An arginine, set between a glutamate and a hydrophobic patch, marks this site on a bacterial haloacid dehalogenase. The binder is a 63-residue miniprotein that lays two helices against the largely helical surface around it. Every structure and binding outcome described here is computed, not measured.

Target sequence: MTLDKKYFNEVREELLGYAAKRRGVIKETGDAQHMAKKAIFAMQRDGTKEAGDLLLQAEKILLDLNVKNKKDPGIFEEGSYKAALEEYIEAYLFNQYLQKKTIGKLSKIKVDPDIFISGLCDVPGELLRYAIKSATEKKYEEVKRCRVAADEIIGELVDMNLTGYNRQKFDQAKQALNKLEQVLYEVSLRS

Starting binder: MLKEVMKKKMDSMYERWGAASRAAARSGGSLSARYALPRLRSQLDDELVSAFIVAYREERARQ

That arginine is the target's Arg129. Substitutions are always in the binder, and each mutant is built on and compared with the working design, the best one so far.

Y14D+G29N changes the first helix and the loop after it. Tyr14 lies against the target's Ile40, Phe41 and Arg129 and hydrogen-bonds to Gln44 and Glu126, while Gly29 has no steady contact. The modelled interaction gets stronger, and this mutant becomes the working design. Asp14 still touches Phe41 and forms salt bridges with the target's Arg45 and Arg129. Asn29 hydrogen-bonds to the target's Gln33 and rests on Gly79, Ser80 and Ala83. Either the charge pairing or the new loop anchor could account for the gain.

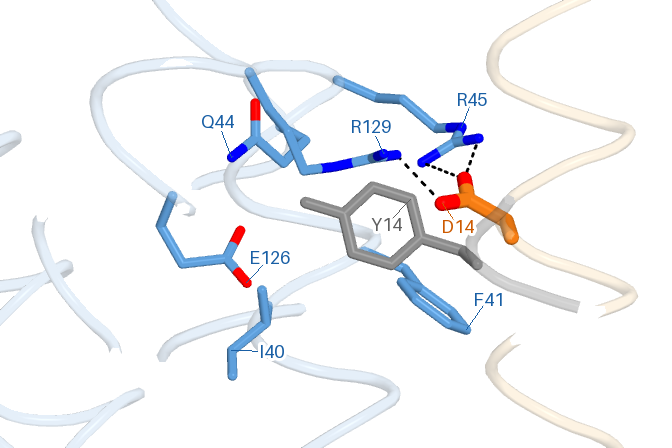
Y14D near the target's Phe41, Arg45 and Arg129, with the old side chain gray, the new one orange and target residues blue. Only one of the repeated predictions is pictured each time, with dashes for its possible hydrogen bonds; only those that persist from model to model count as bonds in the text.

P38I replaces a proline in the second helix that only grazes the target's Tyr165, Gln168, Lys169 and Gln172. The substitution is predicted to be beneficial and joins the working design. Ile38 packs against those same residues. Its larger side chain probably fills space that proline leaves open, and it restores a backbone NH that may steady the helix.

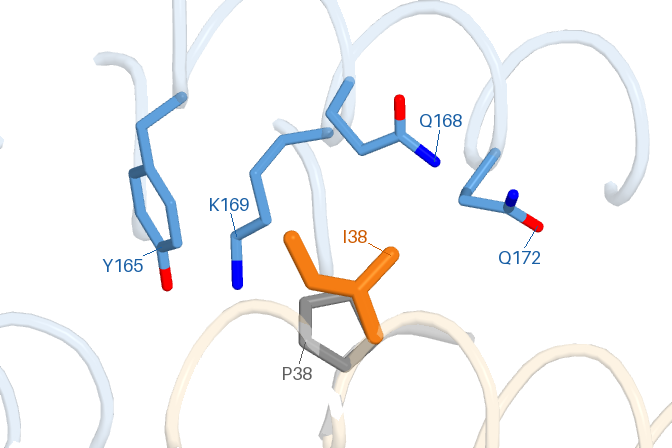
P38I with the target's Tyr165, Gln168, Lys169 and Gln172.

D14Y+D46S removes two carboxylates: Asp14, which now touches the target's Phe41 and pairs with Arg45, and Asp46, which pairs with the target's Lys179. The pair is predicted to be neutral and is not kept. Tyr14 regains its broad packing and its hydrogen bonds to Gln44 and Glu126, and Ser46 hydrogen-bonds to Lys179. These contacts may offset the lost salt bridges.

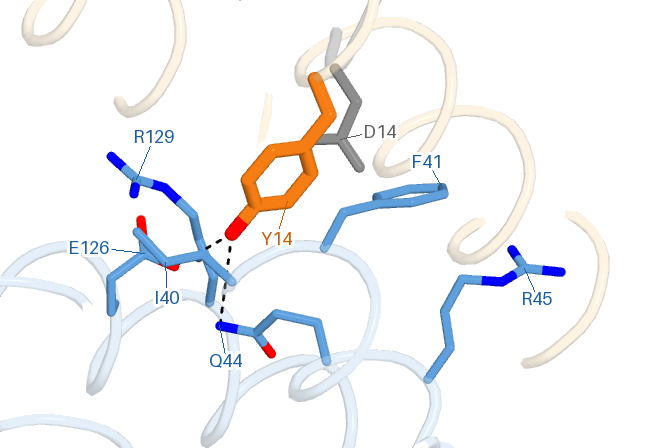
D14Y with the target's Phe41, Gln44, Arg45, Glu126 and Arg129.

In S12A+Y56F, Ser12 has no lasting contact, while Tyr56 lies on the target's Glu186 and Val187 and hydrogen-bonds to Tyr140. The calculation neither favors nor disfavors the mutant, so the working design stands. Ala12 stays off the interface, and Phe56 keeps the packing without the hydrogen bond. The ring seems to matter more than its hydroxyl.

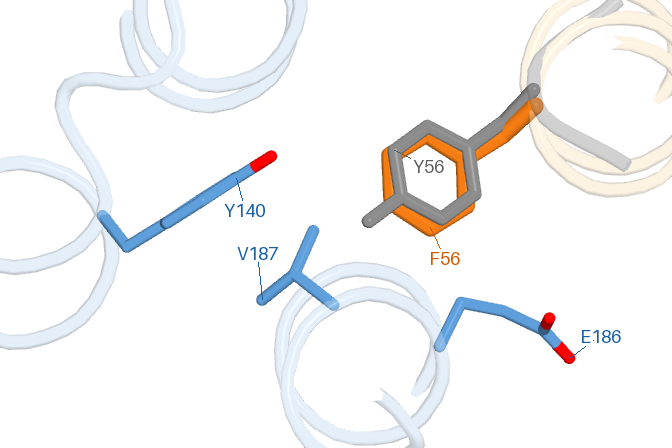
Y56F beside the target's Tyr140, Glu186 and Val187.

W17E alters a first-helix tryptophan that leans on the target's Lys37. This is predicted to be severely damaging, and the mutant is dropped. No reliable binding arrangement emerges. Glutamate could in principle pair with lysine, but it apparently cannot replace the broad, flat surface of an indole.

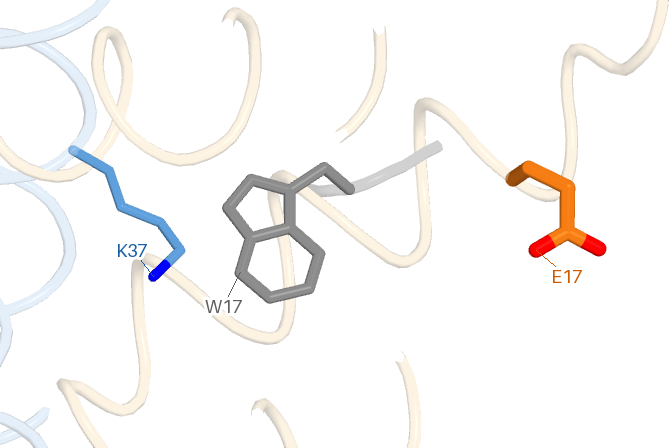
W17E and the target's Lys37, with the mutant superposed on the working design's pose.

Y35R+S42G changes two residues of the second helix. Tyr35 sits on the target's Tyr165 and Gln168 and hydrogen-bonds to the Tyr165 backbone, and Ser42 hydrogen-bonds to the target's Gln175. The pair is predicted to be tolerated, with no gain to carry forward. Arg35 covers the same residues and hydrogen-bonds to Gln168, while the Gly42 backbone bonds to Lys179. This may make up for a lost salt bridge between the binder's Arg34 and the target's Glu86.

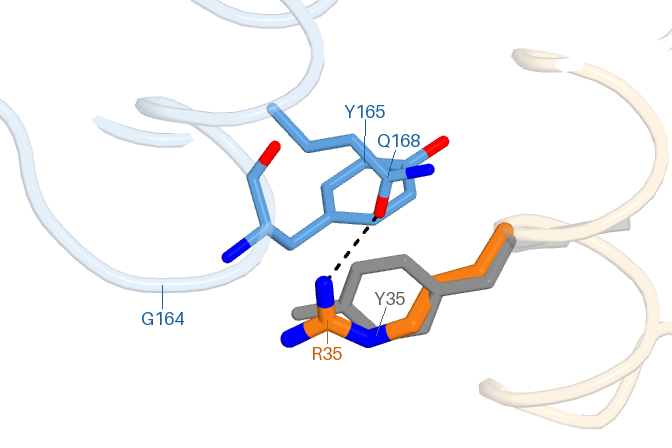
Y35R next to the target's Gly164, Tyr165 and Gln168.

R22Y+S42V replaces Arg22, which just brushes the target's His34, and Ser42, the partner of Gln175. The mutant is predicted to bind about as well as the working design, which stays. Tyr22 finds no steady partner, and Val42 packs against the target's Gln172 and Gln175. Position 42 appears able to trade a hydrogen bond for nonpolar contact.

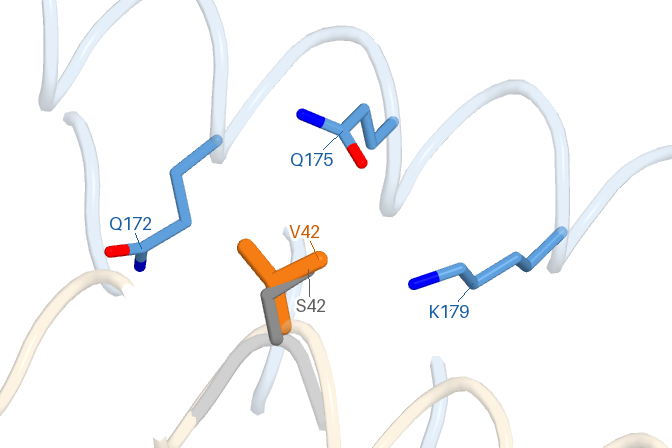
S42V among the target's Gln172, Gln175 and Lys179.

Y35K+R57H removes the Tyr35 ring from the target's Tyr165 and Gln168, along with the arginine that lies against the target's Glu186 and forms a salt bridge with it. The calculation strongly disfavors the pair, and it is discarded. The binder cannot be placed with confidence. Lysine lacks a flat face, and histidine is shorter than arginine and mostly uncharged, so either could be responsible.

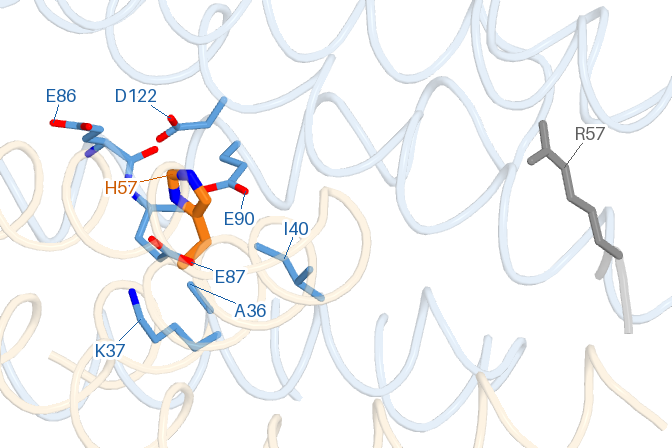
R57H, with the mutant superposed on the working design's pose and target residues including Lys37, Glu86 and Glu90 drawn.

V49T puts a hydroxyl in place of a methyl on a valine that touches the target's Leu128 and Lys179. The modelled interaction gets much weaker, and Val49 stays. The binder shifts, Thr49 holds no steady contact, and even the first helix loses its links to the target's Lys37 and Glu137. A polar group may sit poorly against Leu128.

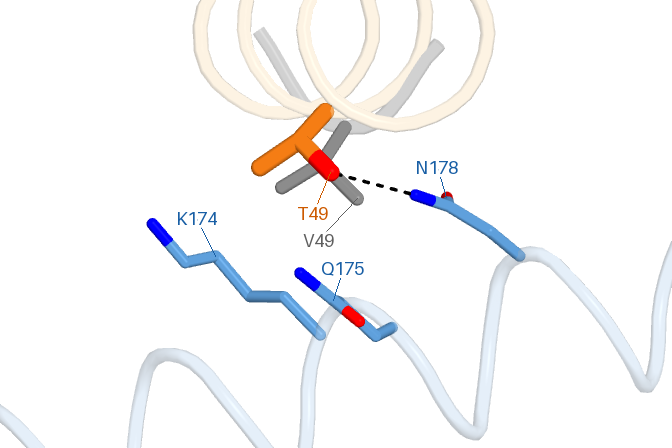
V49T near the target's Lys174, Gln175 and Asn178, with the previous binder superposed on the mutant's pose.

D14Y+N29S replaces Asp14, at the target's Phe41 and Arg45, and Asn29, which hydrogen-bonds to Gln33 and touches Gly79 and Ala83. The predicted effect is neutral, and neither is adopted. Tyr14 again packs widely and bonds to Gln44 and Glu126, while Ser29 touches only Gly79. Since tyrosine does this well even with fewer loop contacts, aspartate is not clearly the better residue at 14.

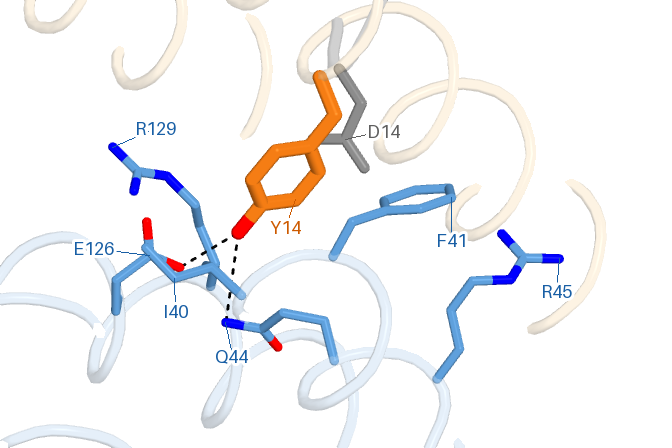
D14Y in this mutant, with the target's Ile40, Phe41, Gln44 and Arg45.

D46S, now by itself, removes the salt bridge to the target's Lys179. It is predicted to be highly deleterious and is not kept. The prediction settles on no dependable complex. Because the same serine is tolerated alongside D14Y, the tyrosine's contacts may compensate for a charge pair that is otherwise needed.

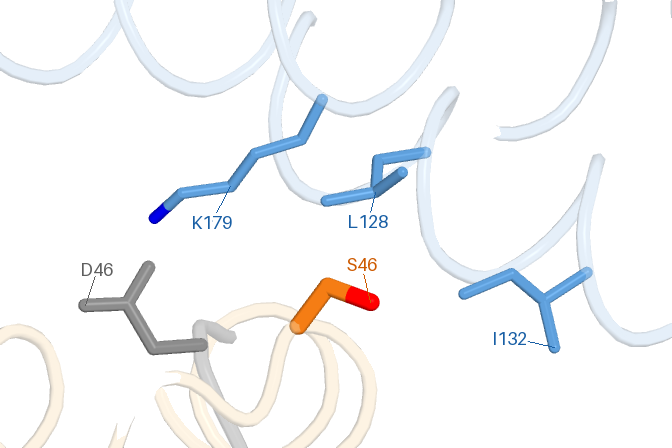
D46S with the target's Leu128, Ile132 and Lys179, superposed on the working design's pose.

D45N neutralizes the binder's Asp45, which rests on the target's Leu128 and pairs with Arg129. This mutant is predicted to bind far worse and is set aside. It has no trustworthy docked position. Asparagine is nearly the same shape as aspartate, which points to the negative charge as the important feature.

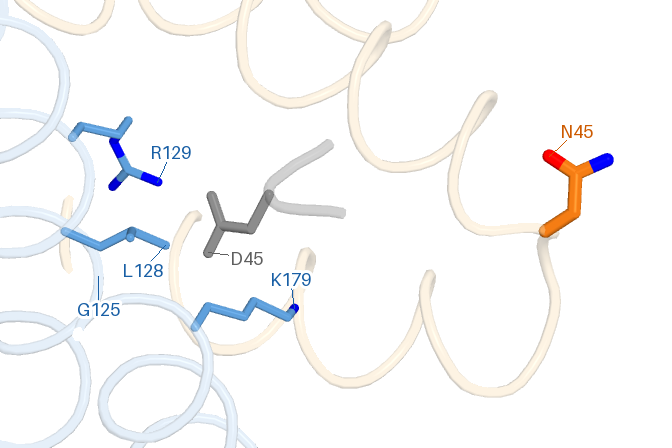
D45N with the target's Gly125, Leu128, Arg129 and Lys179, superposed on the working design's pose.

D45N+D46S takes away the neighboring salt bridges to the target's Arg129 and Lys179 together. The pair is strongly disfavored by the calculation, and both aspartates remain in the working design. Again no convincing complex forms, consistent with this basic patch needing acidic partners.

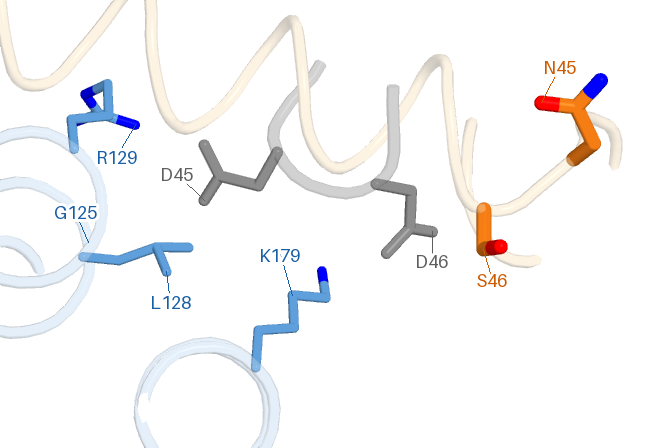
D45N+D46S opposite the target's Leu128, Arg129 and Lys179, superposed on the working design's pose.

Y35R+V49T replaces both the tyrosine on the target's Tyr165 and Gln168 and the valine on Leu128 and Lys179. The modelled interaction is essentially unchanged, and so is the working design. Arg35 packs on Tyr165 and hydrogen-bonds to Gln168, while Thr49 keeps Lys179 but loses Leu128. The contacts do not explain why threonine is tolerated here and not alone, but its cost evidently depends on context.

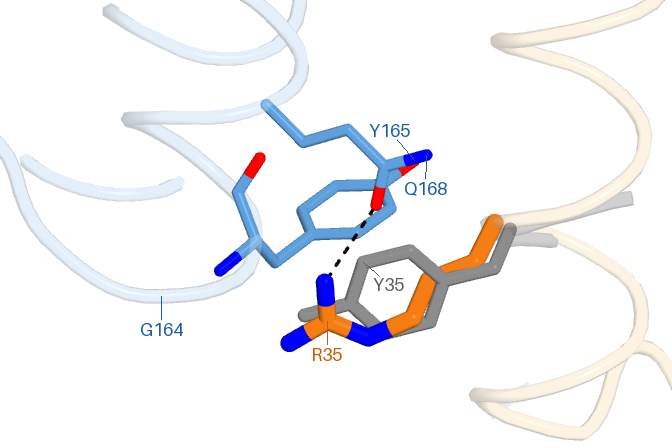
Y35R, from the Y35R+V49T mutant, with the target's Gly164, Tyr165 and Gln168.

Y35R alone gives up the tyrosine's packing on the target's Tyr165 and Gln168 and its hydrogen bond to the Tyr165 backbone. The substitution is predicted to be very damaging, so Tyr35 stays. Arg35 now hardly reaches Gln168, and the binder's Ser21, Gly28 and Asn29 lose their hydrogen bonds to the target's Lys37, Ser80 and Gln33. Arginine seems an unreliable stand-in for the ring, though it is unclear why S42G or V49T lets it settle.

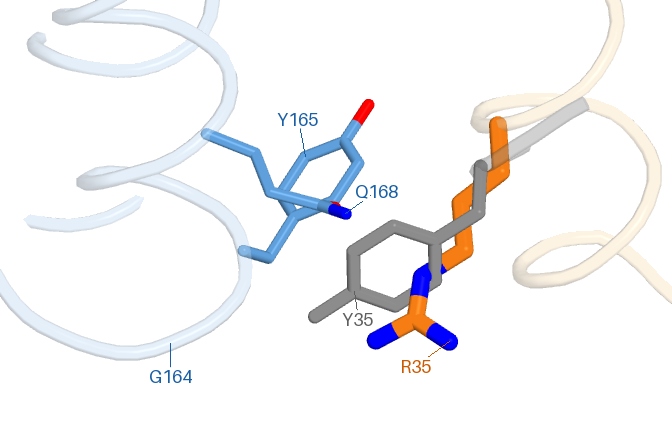
The single substitution Y35R with the target's Gly164, Tyr165 and Gln168.

D11Y replaces a first-helix aspartate that forms a salt bridge with the target's Arg45. Predicted binding is much worse, and the mutant is dropped. The model gives no firm placement for the binder. The lost charge, the added bulk or both could be the cause.

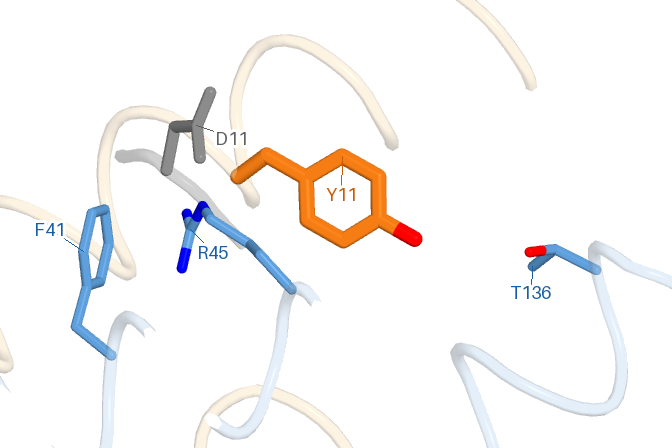
D11Y with the target's Phe41, Arg45 and Thr136, superposed on the working design's pose.

I38V+R41N shortens two side chains. Ile38 packs on the target's Tyr165, Gln168, Lys169 and Gln172, and the binder's Arg41 pairs with the target's Glu126 while lying against the like-charged Arg129. The combination is predicted to be strongly deleterious and is not adopted. No well-defined complex results. Any relief of charge repulsion is probably outweighed by reduced packing, the missing salt bridge or both.

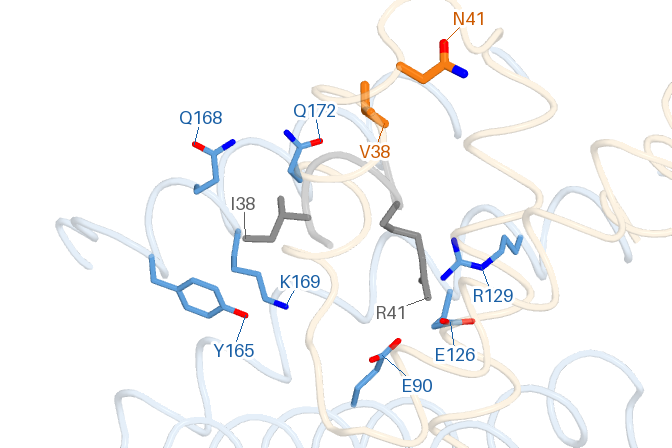
I38V+R41N with the target's Glu126, Arg129, Tyr165 and Gln172, superposed on the working design's pose.

The best design overall is Y14D+G29N+P38I. It has a confidently modelled interface and is predicted to bind far better than the starting binder.

Final binder: MLKEVMKKKMDSMDERWGAASRAAARSGNSLSARYALIRLRSQLDDELVSAFIVAYREERARQ

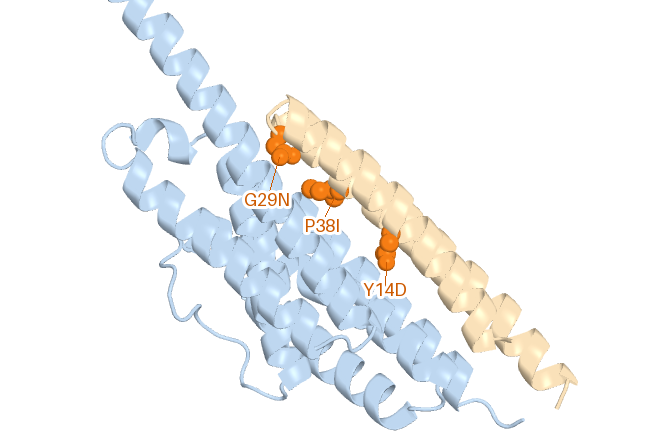
The final complex, with the target pale blue, the binder pale orange and the side chains that differ from the start as orange spheres.

The predictions favor a binder that meets this target's basic residues with carboxylates: Asp45 for Arg129, Asp46 for Lys179 and Asp11 for the target's Arg45. They also favor bulky or nonpolar side chains between the charge pairs, with Trp17 on the target's Lys37, Tyr35 and Ile38 around Tyr165, and Val49 on Leu128. The binder's Phe52 covers the hydrophobic patch around Ile132, Val183 and Val187, though no mutant tests it. The binder's Arg41 and Arg57, facing Glu126 and Glu186, and its loop anchor Asn29 look worth keeping, but are changed only in pairs.

The calculations leave more freedom at binder position 14 (aspartate or tyrosine), 42 (serine, glycine or valine) and 56 (tyrosine or phenylalanine), and at the peripheral positions 12 and 22, all judged from double substitutions. They argue against proline at 38, neutralizing the aspartates at 11, 45 or 46, charged replacements for the rings at 17 and 35, and a polar group at 49. A substitution predicted to be tolerated in a pair should not be assumed safe alone.